The surface this nanobody covers on its target, a DUF3168 domain-containing protein, is built mostly from helices, with a short stretch of loop alongside. It mixes polar and charged side chains, including a glutamate and a lysine, with a modest hydrophobic patch.

The target sequence is: MARKGLTQIELEMYAALEELMGNTIKGTFYPSEVRPLEATTEDAVLTVSNATADQIQEGRARLNIYVPDINNGGESLVPDKGRLAELEAITDTVVEKLNEADTAYTFDLFQATATIAVPGKSEHFVNIGIHFKLATFSN

The starting nanobody is: EVQLVESGGGVVQPGGSLRLSCVASRIGYRIKFAAWYRQTPGNQRDWLATILSGGGTGYADSVKGRFTVSRDNAKNTVYLQMNSLRPEDTALYYCRDAKNDYWGQGTLVTVSS

The two are predicted to dock like this:
């Protein structure tokens, strides 16, 4: 496969991560932006944002893992720091699984894995920033 | 229901080593996503280390280089090897199944002269 659309790349990355996500997160692993806006479960979302194409097709993807805030005995909800730390720690395994699935790709990280608050909801997400390269010639 | 059972805690001098073990109470139950925590009185449990079914690991900065999490899939057992122990490592240590939210009762580690 020489050149691929963003949807195909996303679905291939989704397939490569499906078993890992199923053994790791408590909720649902979604491709693209299809997580319900009102969801309150621990879900993962994979999004491929852009790609350029020449002899090498390359771009960026994000794996966001949403973690509900918790009650720690106070009157307001707080980030689930223990759970966020557990999920941040899977970053290298995510990259490893992607690189194992299809040798036509090379995957690495474009940023340090970060935890980000979701505005207007009592949740935070782990943001894993993935850079990919894909050879545009036949293997 | 499934309970995790920790063992291997005890009293050790500073600089010493201990190996903690974690097994599930139910025969045949496989721990897919395990984590180790510790807790001192009056505080929340602090995350220390994580191990995935495929062997991938992660560590808190406070224990990197001193603690090693591992697993033996044939024995269905998760381990925490603790080296270069310090008095501040004194705590109740818990194993957690982070996929299904099962916890053990904890095993006490005391690091004291």
């Amino acid at each position: 496969m020489a050149r691929k659309g963003l949807t195909q790349i996303e679905l291939e990355m989704y397939a490569a991560l499906e078993e890992l996500m199923g053994n790791t997160i408590k909720g649902t692993f979604y491709p693209s932006e299809v997580r319900p806006l009102e969801a309150t479960t621990e879900d993962a979302v994979l999004t491929v944002s852009n790609a350029t194409a020449d002899q090498i097709q390359e771009g960026r993807a994000r794996l966001n893992i949403y973690v509900p805030d918790i009650n720690n005995g106070g009157e307001s909800l707080v980030p689930d720091k223990g759970r966020l730390a557990e999920l941040e720690a899977i970053t290298d395994t995510v990259v490893e699984k992607l690189n194992e699935a299809d040798t036509a790709y090379t995957f690495d990280l474009f940023q340090a894995t970060a935890t980000i608050a979701v505005p207007g909801k009592s949740e935070h997400f782990v943001n894993i920033g993935i850079h990919f390269k894909l050879a545009t010639f036949s293997n | 229901e499934v309970q995790l059972v920790e063992s291997g805690g005890g009293v050790v001098q500073p600089g010493g080593s201990l190996r903690l073990s974690c097994v599930a109470s139910r025969i045949g139950y496989r721990i897919k996503f395990a984590a180790w925590y510790r807790q001192t009185p009056g505080n929340q449990r602090d995350w220390l280390a994580t191990i995935l079914s495929g062997g991938g690991t992660g560590y808190a900065d406070s224990v990197k280089g001193r603690f090693t999490v591992s697993r033996d899939n044939a024995k269905n057992t998760v381990y925490l090897q603790m080296n270069s122990l310090r008095p501040e490592d004194t705590a109740l240590y818990y194993c957690r199944d982070a996929k299904n939210d099962y916890w053990g009762q904890g095993t006490l580690v005391t690091v004291s002269s």

Residues are numbered sequentially along each chain, without an antibody numbering scheme. Every structure and every effect on binding described here is computed rather than measured.

In the starting model, target Glu86 is surrounded by the binder's Phe33 and Ala35 from CDR1, Tyr37 and Trp47 from the framework, and Arg96 from CDR3. Other CDR3 residues reach the target segment from Gly22 to Lys26, while Leu52 in CDR2 rests against target Ile90 and Thr93. Each candidate makes substitutions in the best binder so far, called the template, and is compared with it.

The first candidate, G56E/D101Y, comes out far behind in the prediction. In the template, CDR2's Gly56 only grazes target Thr93, and CDR3's Asp101 forms a salt bridge with target Lys26. Tyrosine cannot supply that negative charge, and glutamate adds bulk where there was no side chain. The candidate has no reliably modelled position on the target, and either substitution could be responsible.

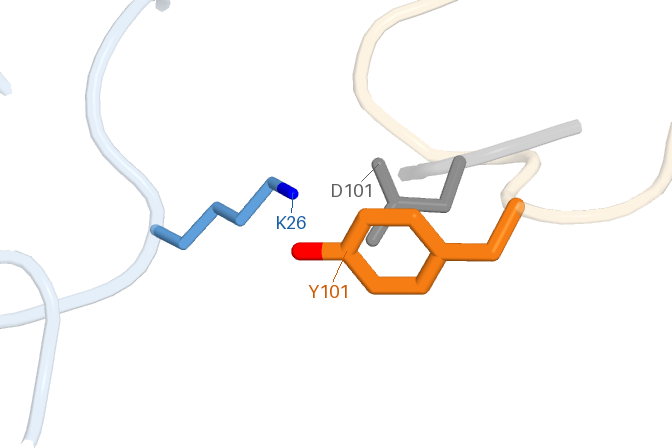
D101Y beside target Lys26, with the candidate laid onto the template's pose, the old side chain in gray, the new one in orange and the target in blue. The close-ups each come from a single predicted structure, whose polar contacts are dashed; the text counts only contacts that most of the models share.

With K99Q, in CDR3, the nanobody is predicted to bind more weakly. Lys99 hydrogen-bonds to the backbone of target Gly22 and Ile25 and lies against Asn23. Glutamine can also donate hydrogen bonds, but it is shorter and uncharged, so it may serve those backbone groups less well. Its own contacts are uncertain.

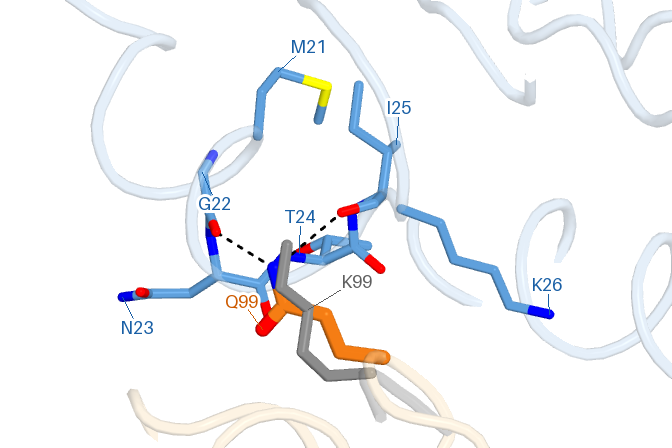
K99Q and the target segment from Met21 to Lys26.

Pairing CDR1 and CDR2 substitutions in F33E/G56T makes the modelled interface deteriorate sharply. Binder Phe33 normally rests on target Thr24, Glu86 and Leu87, so a glutamate here would probably bring one acid up against another. Threonine might also crowd the spot where Gly56 skims target Thr93. No dependable pose emerges, and the two effects cannot be separated.

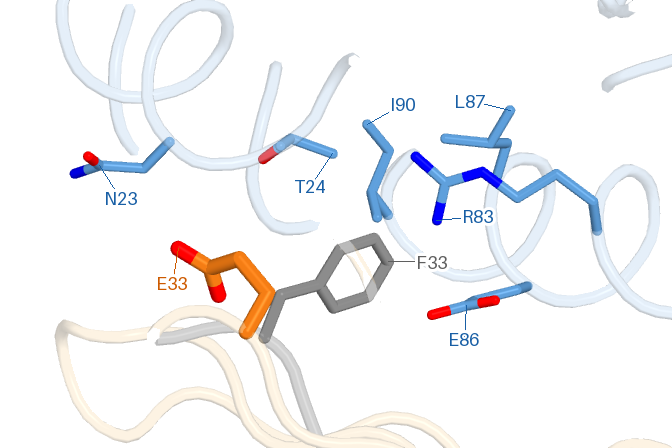
F33E among target residues including Thr24, Glu86 and Leu87.

R96Y is predicted to weaken binding greatly. Arg96 in CDR3 has mixed surroundings: it leans on target Glu86 and forms a salt bridge with it, but also lies near the positive charges of target Lys26 and Arg83. Tyrosine would remove attraction and repulsion together. Its placement is unclear, but the result suggests that the salt bridge is worth the awkward neighbours.

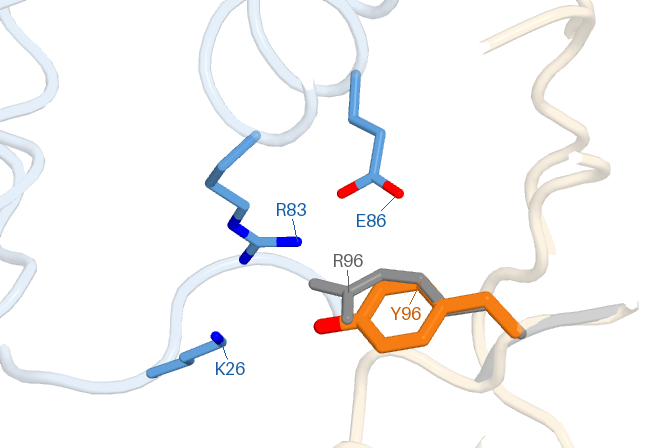
R96Y overlaid on the template's pose, with target Lys26, Arg83 and Glu86.

The candidate L52V/R96W falls well behind in the prediction. Valine shortens the CDR2 side chain that reaches target Ile90 and Thr93, while tryptophan replaces the charged partner of target Glu86 with a large neutral ring. Both are plausible costs, though the complex is too uncertain to show which matters more.

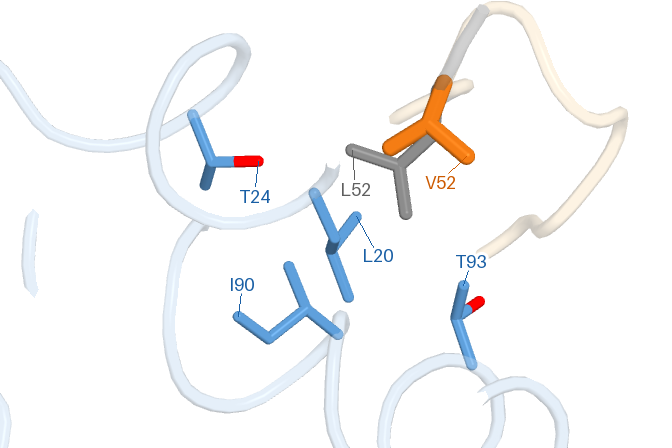
L52V superimposed on the template's pose, near target Leu20, Thr24, Ile90 and Thr93.

G56N, on its own, gives much weaker predicted binding. The glancing contact between binder Gly56 and target Thr93 does not explain so large an effect, and the asparagine cannot be placed with confidence. CDR2 may need glycine's small size or its unusual backbone freedom here.

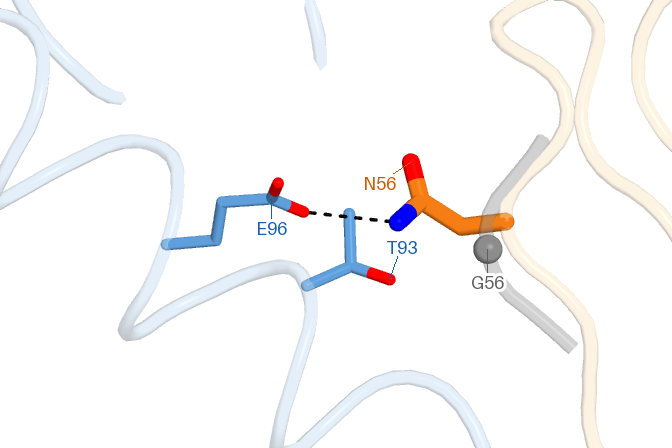
G56N with target Thr93 and Glu96.

Under D101S, the modelled interface deteriorates badly. This time the CDR3 aspartate changes alone, and serine keeps a small polar side chain while giving up the charge. Although no trustworthy pose results, losing the salt bridge to target Lys26 is the likely cause.

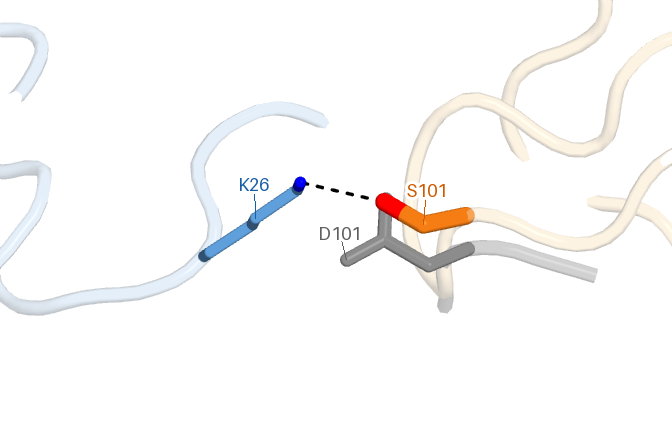
D101S next to target Lys26.

R96A comes out behind the template in the prediction. Alanine can neither pair with target Glu86 nor cover it as arginine does, and the binder's placement becomes uncertain. The setback is smaller than with tyrosine, which hints that an ill-fitting ring adds a penalty to that of the missing charge.

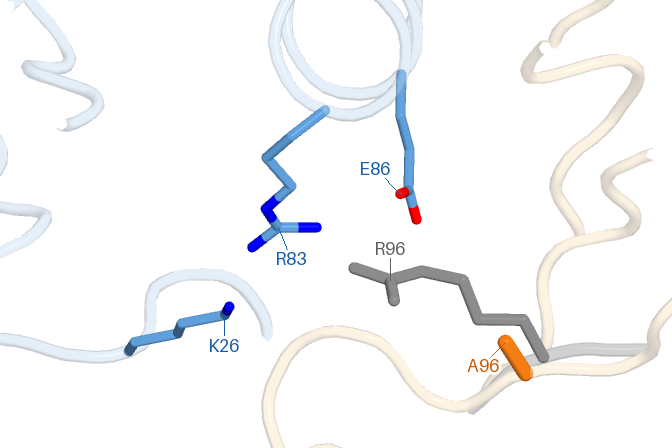
R96A shown with target Lys26, Arg83 and Glu86.

The candidate F33M/S53I is predicted to bind much more tightly. In CDR1, Met33 keeps phenylalanine's contacts with target Thr24 and Glu86 but lets go of Leu87. In CDR2, Ile53 settles against target Asn23, which serine only brushed. A flexible methionine may fit better than a rigid ring, and isoleucine offers more surface to bury, but neither can be credited separately. Both substitutions pass into the new template.

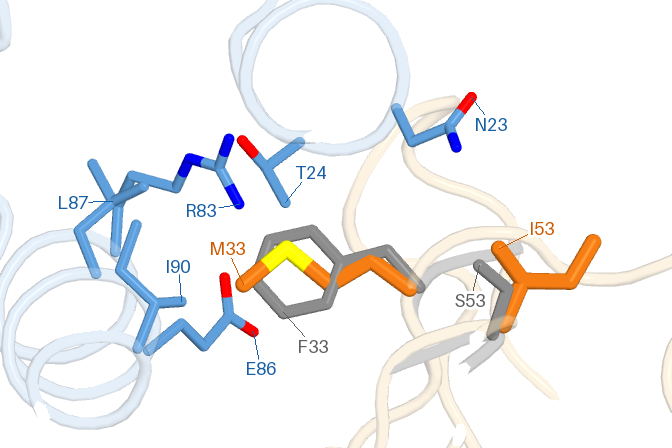
F33M and S53I with target residues including Asn23, Thr24, Glu86 and Leu87.

Adding T50N improves the modelled interface. Thr50 in CDR2 scarcely reaches target Glu86 and Ala89, whereas Asn50 lies against Glu86 and hydrogen-bonds to its backbone. Asparagine's amide extends farther than threonine's hydroxyl, which probably brings a donor within range. The template now carries F33M/T50N/S53I.

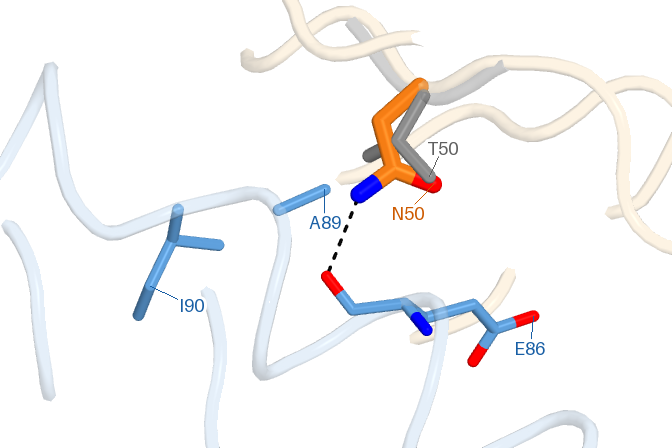
T50N alongside target Glu86, Ala89 and Ile90.

On this template, R96S comes out far behind in the prediction. Ser96 makes only marginal contact with target Glu86, and the salt bridge is gone. The damage also spreads: binder Asp101 loses its salt bridge to target Lys26, and binder Lys32 loses its contact with target Asn23. Arginine may therefore help seat the wider interface as well as pairing with the glutamate.

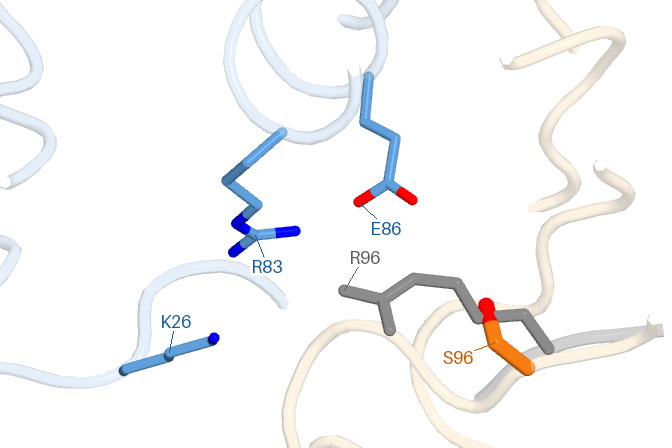
R96S amid target Lys26, Arg83 and Glu86.

Predicted binding for M33G/N50R is much weaker. Glycine removes the CDR1 side chain that covers target Thr24 and Glu86, and arginine replaces the asparagine bonded to the Glu86 backbone. Another positive charge near a glutamate might look attractive, but arginine may be too long for the space. With no reliable complex to inspect, the blame cannot be divided.

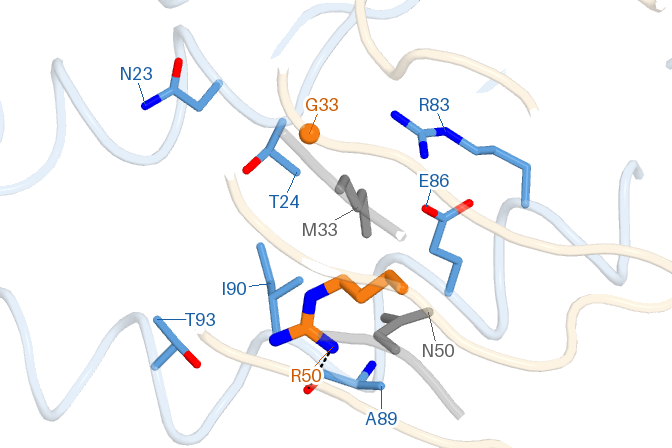
N50R and M33G with target residues including Thr24, Glu86, Ala89 and Ile90.

K32Q/L52Y causes a steep deterioration of the modelled interface. In the template, CDR1's Lys32 lies along target Asn23, and CDR2's Leu52 nestles among target Thr24, Ile90 and Thr93. Tyrosine could be too bulky for that niche, and glutamine may not reproduce the lysine's contact. The pose is too doubtful to confirm either idea.

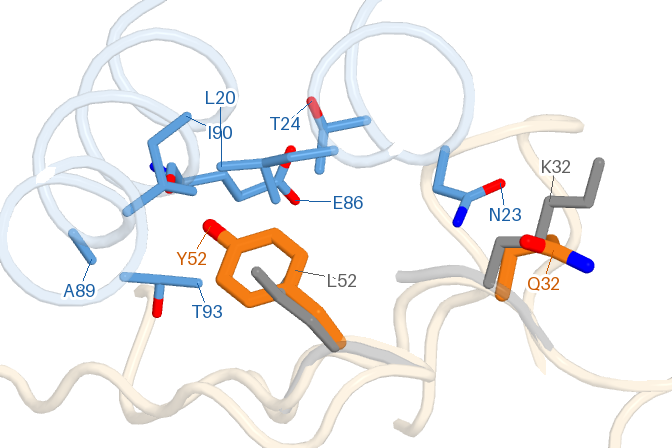
L52Y and K32Q laid onto the template's pose, with target residues including Asn23, Thr24, Ile90 and Thr93.

The single substitution L52N leaves the candidate far behind in the prediction. Asparagine is close to leucine in size but polar, and in place of snug contacts with target Thr24, Ile90 and Thr93 it merely skims Leu20 and Thr93. Elsewhere, binder Lys32 and Lys99 no longer rest on target Asn23, Lys99 also leaves Thr24, and binder Arg96 ends up near the like charge of target Arg83. Hydrophobic packing at position 52 seems to steady the whole arrangement.

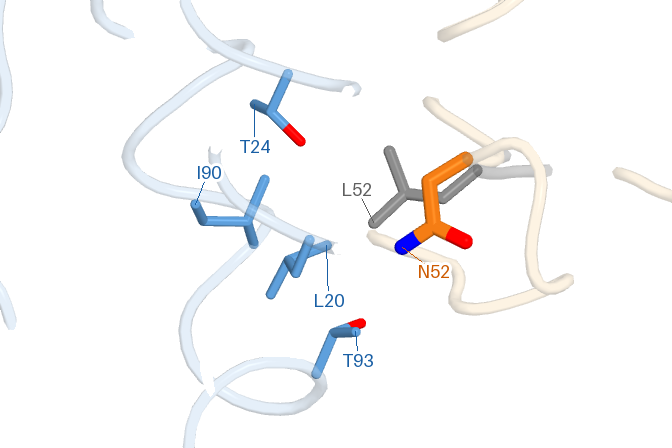
L52N facing target Leu20, Thr24, Ile90 and Thr93.

With G58P, in CDR2, the nanobody is predicted to bind far more weakly. Proline makes fuller contact with target Ala89 than glycine does, and the binder's framework Gln44 gains a contact with target Asn72 and hydrogen bonds to the backbone of Pro79 and Lys81. However, binder Met33 and Ala35 come away from target Glu86, and binder Lys32 from target Asn23. The nanobody appears to shift, trading central packing for less valuable contacts at the edge.

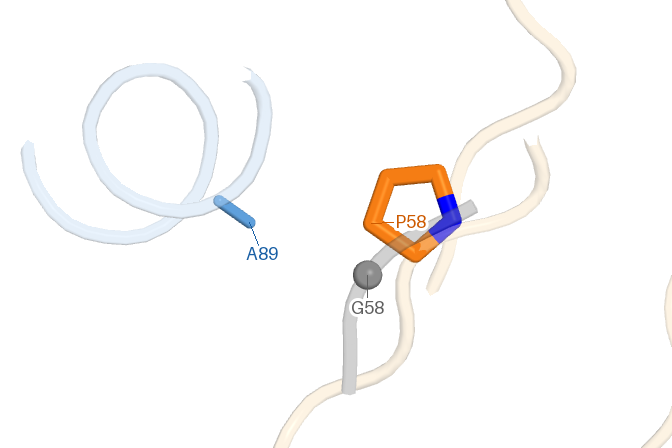
G58P beside target Ala89.

N50D makes the modelled interface deteriorate severely. Aspartate has nearly the shape of asparagine, but it lacks the amide that donates a hydrogen bond to the backbone of target Glu86, and it would bring a negative charge close to that residue. Both differences probably hurt, though the candidate's contacts cannot be read reliably.

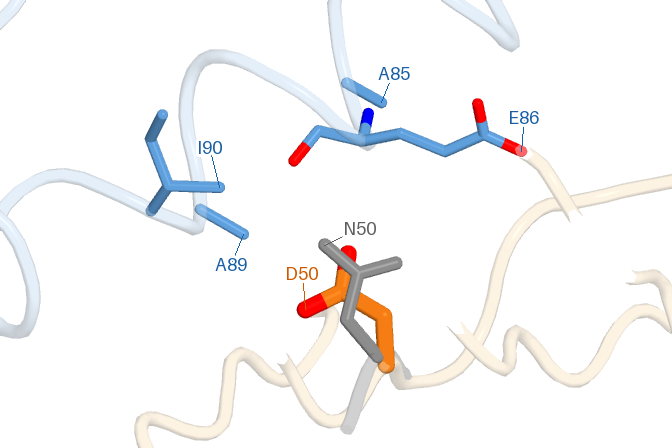
N50D overlaid on the template's pose, with target Ala85, Glu86, Ala89 and Ile90.

L52P/D101E trails the template by a wide margin in the prediction. Binder Glu101 keeps the salt bridge to target Lys26 and also lies against it. Pro52 touches target Leu20 but gives up Thr24, Ile90 and Thr93. Meanwhile, the backbone of binder Gly54 gains a hydrogen bond to target Lys97, and binder Tyr37 loses its packing against target Gly82. Given L52N, the missing leucine is the likelier problem, but D101E is not tested alone.

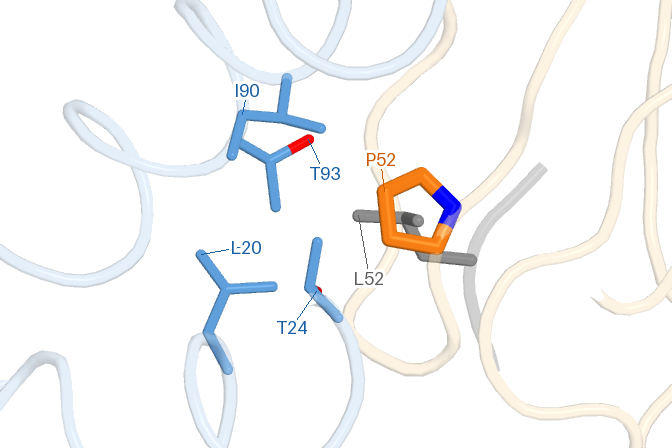
L52P among target Leu20, Thr24, Ile90 and Thr93.

The candidate K32H/N50Y is predicted to bind much more weakly. Histidine replaces the flexible CDR1 lysine beside target Asn23, and tyrosine puts a large ring where CDR2's compact amide meets the backbone of target Glu86. Crowding at position 50 is a reasonable guess, but no convincing pose is found and histidine may contribute too.

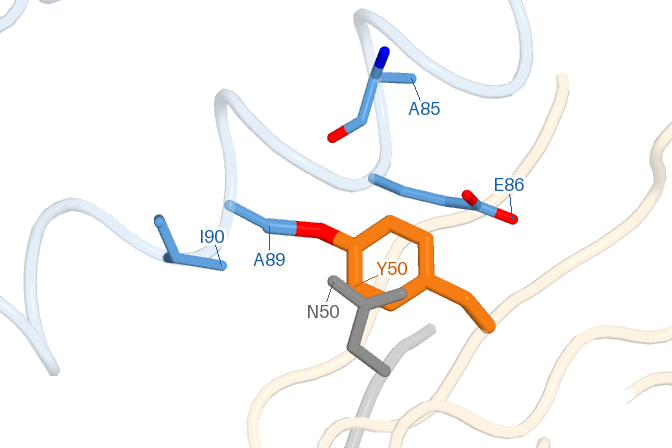
N50Y with target Ala85, Glu86, Ala89 and Ile90.

The best design overall carries F33M/T50N/S53I. It comes out far ahead of the starting nanobody in the prediction, and its interface is modelled with confidence.

Its sequence is: EVQLVESGGGVVQPGGSLRLSCVASRIGYRIKMAAWYRQTPGNQRDWLANILIGGGTGYADSVKGRFTVSRDNAKNTVYLQMNSLRPEDTALYYCRDAKNDYWGQGTLVTVSS

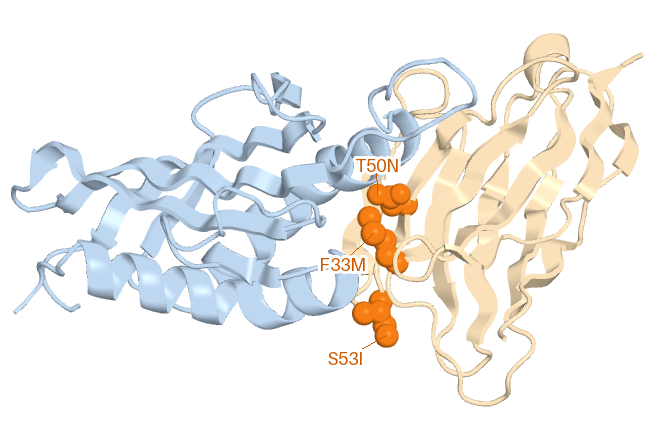
The whole final complex, with the target in pale blue, the binder in pale orange and the side chains changed by F33M/T50N/S53I as orange spheres.

What the predictions favor is, first, a binder that encloses target Glu86. Arg96 supplies the opposite charge, Tyr37 hydrogen-bonds to the glutamate, and Asn50 offers its backbone a compact, neutral donor, while Met33, Ala35 and Trp47 pack around it. Binder Ala35, Tyr37 and Trp47 are never varied, nor is Ala98, whose backbone bonds to target Arg83, so their value is inferred from contacts alone.

Next to that centre, the predictions favor a leucine at binder position 52 against target Thr24, Ile90 and Thr93, and methionine at 33 together with isoleucine at 53 over target Thr24 and Asn23. In CDR3 they favor a lysine at 99 to reach the backbone of target Gly22 and Ile25, and an acid at 101 to pair with target Lys26, aspartate being the supported choice.

The changes to avoid, by the same predictions, are removing the charge at binder position 96, 99 or 101, making position 52 polar, and putting an acid or probably a bulky side chain at 50. The glycines at 56 and 58 are best kept despite their faint contacts, and new contacts at the rim are unlikely to repay any loosening around target Glu86.